The target was a carrier domain-containing protein from Rhodobacterales.

Target sequence: MKSVRSVVIDALDSTIGIRSNPVFFDALTEGRDIELVALEVDSLTRFETLMQIEEALDIEIDDDEMMAQETLDGLIRYVEALAGRTAEVDA

Starting binder: NNEEEEEEKEIFIERLQELYQKYSKNPDPRIRRKVKRFIIKELKSFLDDEEVEEVMRIMEALAQ

Folding the sequences together gives this model.
């Protein structure tokens, strides 16, 4: 089963090529956090990233709440909470 | 100038149309509603209500 971290990073890789950027690749490899503003995504790119995460995890993400996250680790923790909350409700 | 502004709007509408075509037939009704709502919100930032309705009608016809 794919982890939430893998899903989020795969979506960002698909939309902005986060693994192809040496600065971000190094941060990911070293386990360092990334400020989401540094990704310089526009609203369409952010929205598509959100849609890919939702589809992969079968959850619903509020765009405003996603936009409120400041860092990659913060986003991942937020999505983890949603996935756990959704699993409880659907059971 | 007007020509640059119109070209920029057309390019942005084309980006929205591509997004709609990609997700409008998604099996999850939550995803279908969300993409439509997002596109309407973005169109309203530079179009009036009648223009938004016309663009959405065309996008829905093209996604058929």
């Amino acid at each position: 089963m794919k982890s939430v971290r893998s899903v989020v990073i795969d979506a960002l890789d698909s939309t902005i090529g986060i693994r192809s950027n040496p600065v971000f690749f190094d941060a990911l490899t070293e386990g360092r956090d990334i400020e989401l503003v540094a990704l310089e995504v526009d609203s369409l790119t952010r929205f598509e990233t959100l849609m890919q995460i939702e589809e992969a995890l079968d959850i619903e993400i509020d765009d405003d709440e996603m936009m409120a996250q400041e860092t990659l680790d913060g986003l991942i923790r937020y999505v983890e909470a949603l996935a756990g909350r959704t699993a409880e409700v659907d059971a | 100038n007007n020509e640059e502004e119109e070209e920029e709007k057309e390019i942005f509408i084309e980006r929205l149309q591509e997004l709609y075509q990609k997700y409008s037939k998604n099996p999850d009704p939550r995803i279908r509603r969300k993409v439509k709502r997002f596109i309407i919100k973005e169109l309203k930032s530079f179009l009036d209500d009648e223009e938004v309705e016309e663009v959405m009608r065309i996008m829905e016809a093209l996604a058929q």

Every structure and binding effect here, however believable, was computed rather than measured.

## Design 1

We begin by flagging I31→V with V35→F, predicted to bind far more loosely than the starting binder, which remained the current lead. On the binder's second helix, the shorter V31 kept target M51 but lost E55, while F35 met target F47, as valine had. Binder L19 lost F47, perhaps crowded out by the new ring.

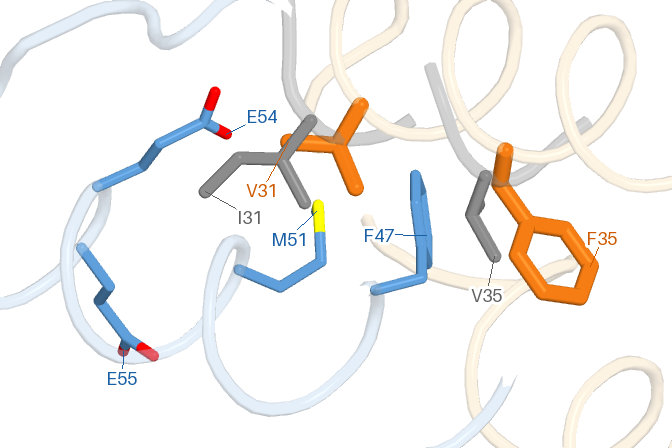
I31→V and V35→F near target F47, M51 and E55, with old side chains gray, new ones orange and target residues blue. The close-ups each come from a single predicted structure, whose polar contacts are dashed; the description keeps to bonds found in a majority of the models.

## Design 2

With Y23→F and K34→R in place, the modelled binder engaged the target worse than the current lead. On the first helix, F23 kept target M51 but lost tyrosine's hydrogen bond and packing with E48. On the second, R34 preserved lysine's salt bridge to target E54 but traded F47 and M51 for E60.

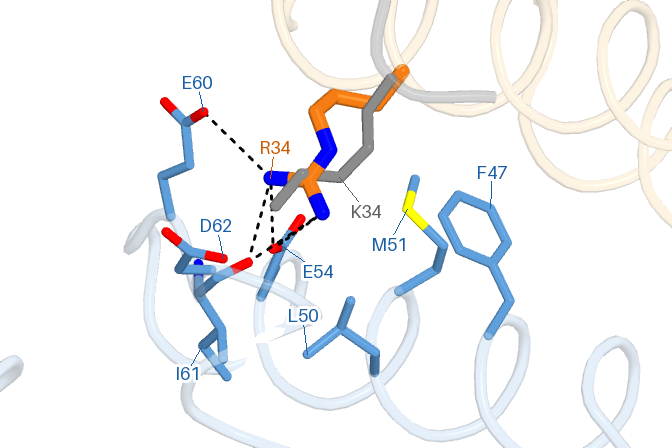
K34→R near target F47, M51, E54 and E60.

## Design 3

Binding was evaluated for I31→S with K34→I, which hurt predicted binding badly. The original residues had both rested against target M51. No reliable bound arrangement emerged, so the new contacts could not be read.

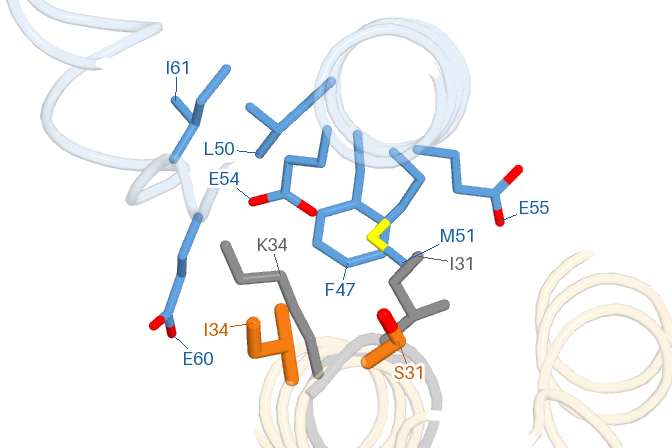
I31→S and K34→I near target M51, E54 and E55.

## Design 4

Next to flag is Y23→R with F38→V, predicted to be far looser than the current lead. R23 formed salt bridges with target E48 and E55, but the smaller V38, on the second helix, kept only F47 of phenylalanine's target partners, L44 and F47. Binder L19 and I31 also lost hydrophobic contacts, suggesting that charge pairing could not replace packing.

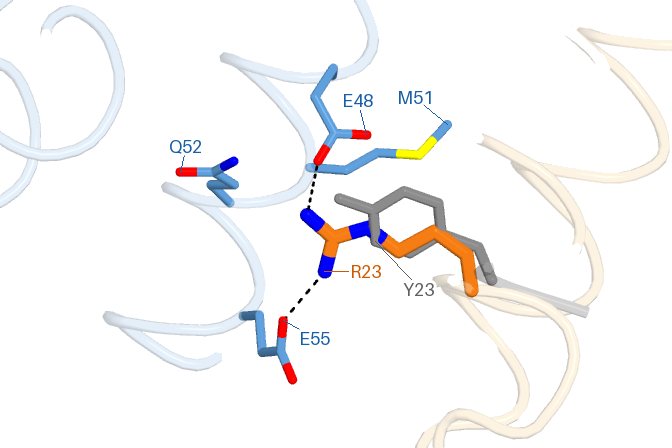
Y23→R near target E48, M51, Q52 and E55.

## Design 5

With Y23→V and F38→A in place, predicted engagement was far worse. Small side chains replaced rings that had covered target M51, L44 and F47. The model found no convincing placement for the binder, plausibly because too little hydrophobic surface remained.

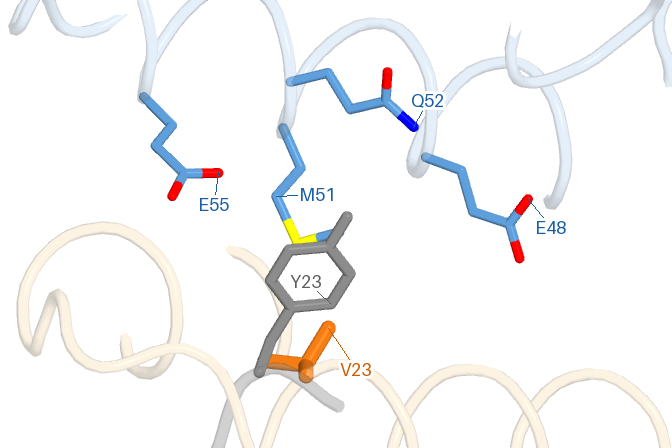
Y23→V near target E48 and M51.

## Design 6

Evaluating F12→R with F38→S showed a large loss in computed binding. F12, on the first helix, had grazed target L44, whereas arginine made no lasting contact. S38 reached target F47 but not L44, so both replacements withdrew cover from that leucine.

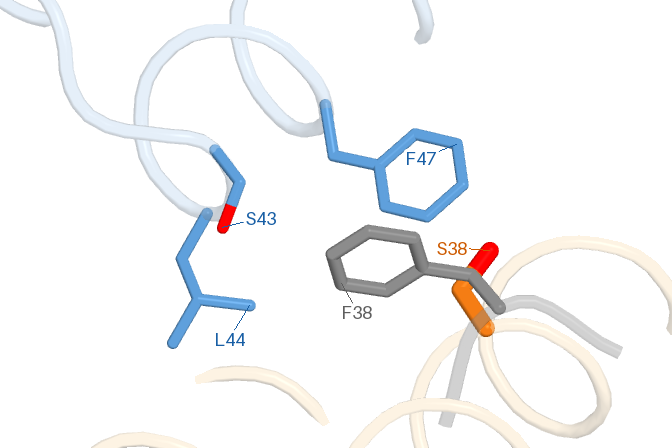
F38→S near target S43, L44 and F47.

## Design 7

We flag R15→I with F38→N as looser than the current lead in the prediction. On the first helix, R15 had paired with target D42 and lain against L44. Isoleucine could form no salt bridge and only brushed L44, which the polar N38 lost while retaining F47.

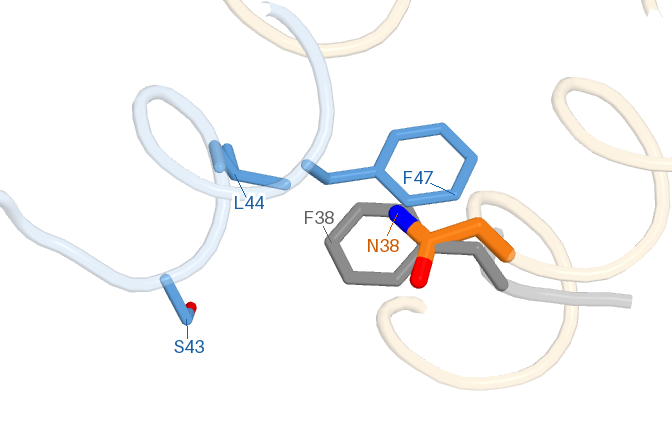
F38→N near target S43, L44 and F47.

## Design 8

With R15→M and Y23→E in place, the target was predicted to be held less well. M15 kept target L44 but gave up D42. E23 kept target M51 but lost E48, as did binder L19 and K22, possibly because the added acid repelled that glutamate.

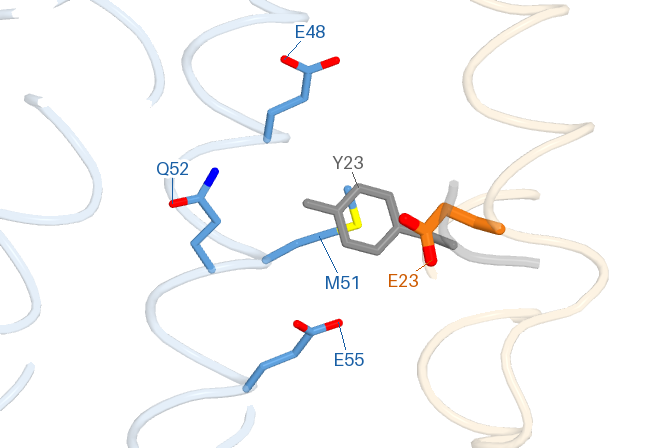
Y23→E near target E48, M51 and E55.

## Design 9

Binding was evaluated for Q17→A with Y23→F, which helped in the prediction, making this the current lead. Position 17, on the first helix, had no stable target contact either way. F23 again kept target M51 and lost E48, so the contacts did not explain the gain. Tyrosine's hydrogen bond appeared dispensable, which cast suspicion on K34→R in design 2.

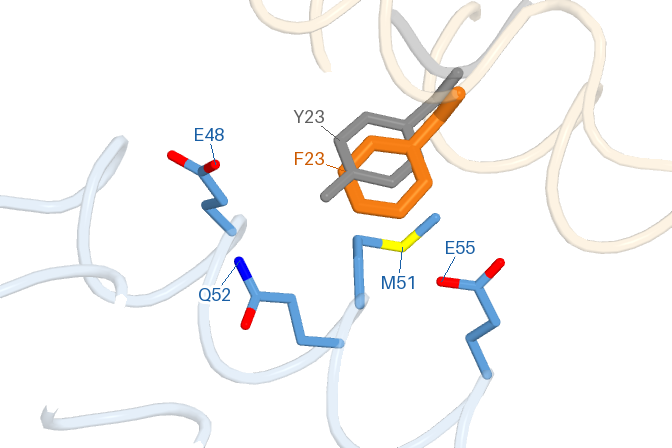
Y23→F near target E48, M51, Q52 and E55.

## Design 10

Now we flag F12→N with R30→L, computed to be far looser than the current lead. F12 had sat against target L44, and R30, on the second helix, had formed a salt bridge with target D58. Neither replacement held a contact, and either loss could have been responsible.

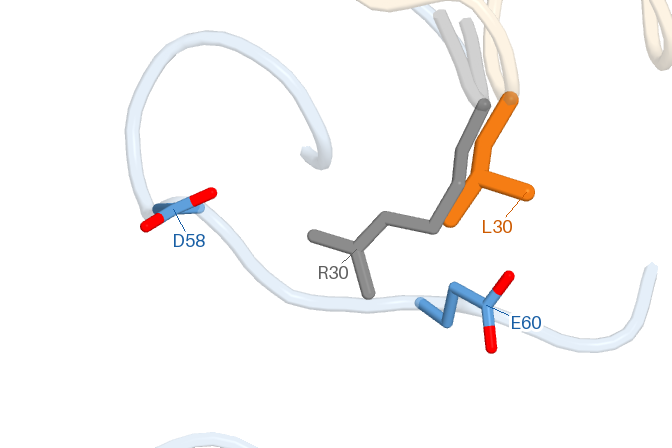
R30→L near target D58 and E60.

## Design 11

With K34→R and F38→Y in place, modelled engagement was worse. Y38 kept target L44 and F47 and added hydrogen bonds to S43 and the nearby backbone. R34 gained a salt bridge to target E60 but again left F47 and M51, while binder R30 lost target D58. The new polar contacts apparently did not compensate.

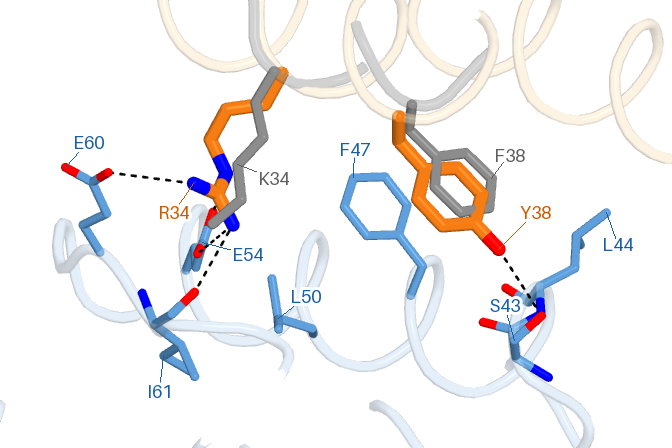
K34→R and F38→Y near target S43, L44, F47, E54 and E60.

## Design 12

On evaluation, N2→T with R57→A neither helped nor hurt predicted binding, and the current lead stood. These positions, on the first and third helices, had no sustained target contact before or after, which probably explained their tolerance.

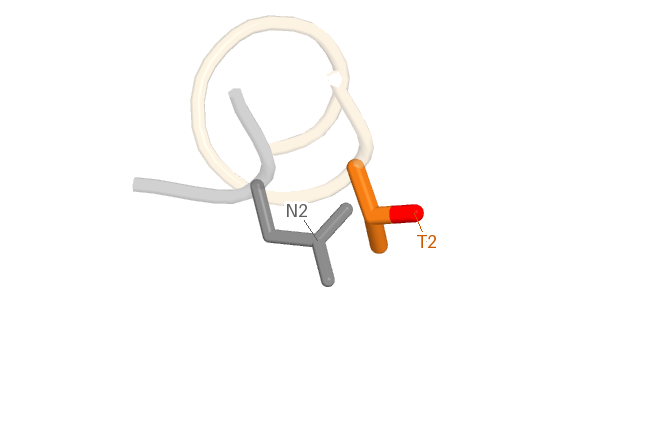
N2→T, with no target residue close enough to draw.

## Design 13

We flag V35→T with K41→Q as about equal to the current lead in predicted binding, and neither was kept. Threonine, shaped much like valine, still rested on target F47. Position 41, also on the second helix, stayed out of steady contact.

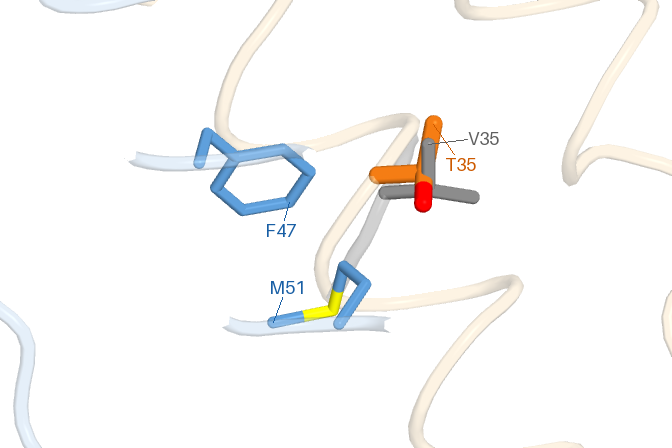
V35→T near target F47 and M51.

## Design 14

With N26→S and V35→T in place, the target was engaged about as well in the model, so the current lead stayed. In the loop between the first two helices, serine preserved asparagine's hydrogen bond to target E55, and T35 kept F47. Binder R30 switched from target D58 to E54 and the I59 backbone.

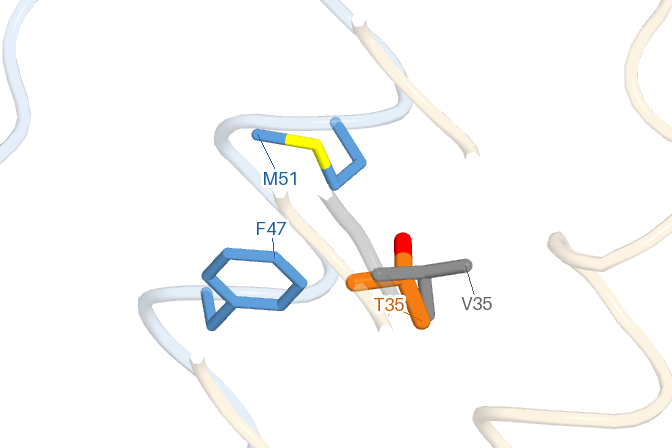
V35→T beside target F47 and M51.

## Design 15

Binding was evaluated for N26→S with D28→S, which improved the prediction, and both joined the current lead. S26 kept its bond to target E55. In the same loop, D28 had sat near target D58, and neutral serine removed that pairing of like charges. R30 again reached target E54 and I59, and L19 gained L44. Since N26→S had brought no gain in design 14, relieved repulsion was the likelier cause.

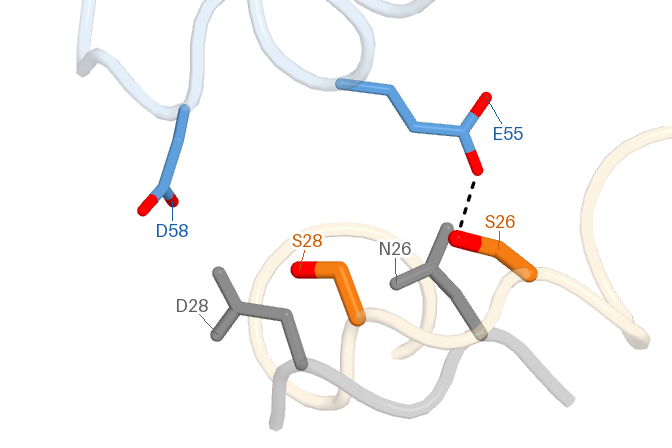
N26→S and D28→S near target E55 and D58.

## Design 16

We flag N1→S with K34→E, predicted to be tighter than the current lead, and both were kept. Position 1 had no steady contact in either form. K34 had touched target M51 and paired with E54, whereas glutamate only skimmed F47 and M51. Binder K22 gained a hydrogen bond to target Q52, and L19 lost L44. These contacts did not explain the improvement, though R30's pairing with target E54 may have made the lysine redundant.

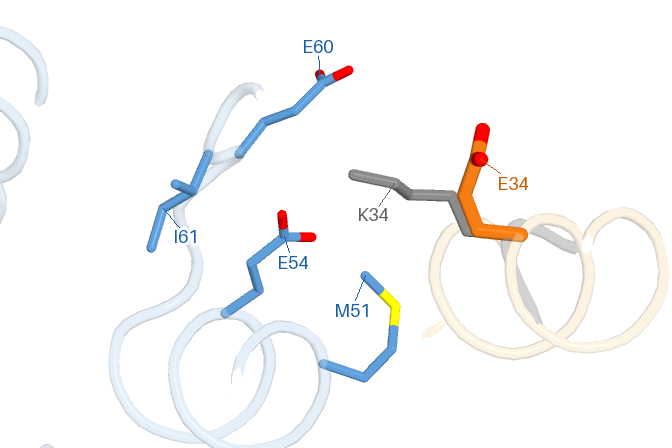
K34→E near target M51, E54 and E60.

## What the predictions favored

Design 16 was the best overall, carrying N1→S, Q17→A, Y23→F, N26→S, D28→S and K34→E. It was predicted to bind far better than the start, with a confidently modelled interface.

Final binder: SNEEEEEEKEIFIERLAELYQKFSKSPSPRIRREVKRFIIKELKSFLDDEEVEEVMRIMEALAQ

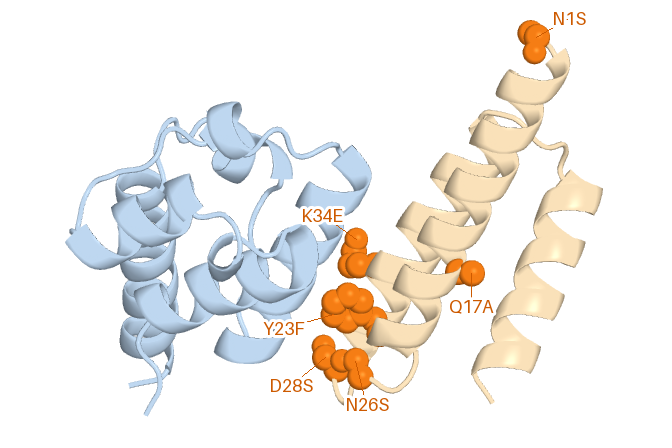
The final complex, with the target pale blue, the binder pale orange and side chains differing from the start as orange spheres.

Replacements always came in pairs, so individual preferences remained inferences. The predictions favored hydrophobic cover for target L44, F47 and M51, supplied by binder F12, L16, L19, F23, V35 and F38. Phenylalanine suited position 23, and every design that replaced F38 fared worse. Position 35 tolerated threonine, while the design that enlarged it and shortened I31 did poorly.

Around that core, the predictions favored partners for the target's acids: binder R15 for D42, K22 for E48, R30 for E54 and a hydrogen-bonding side chain at 26 for E55. They argued against an acid at binder position 28, arginine at 34, and small or polar substitutes for the aromatic rings, although position 34 accepted glutamate. Extra salt bridges did not rescue designs that had given up hydrophobic packing.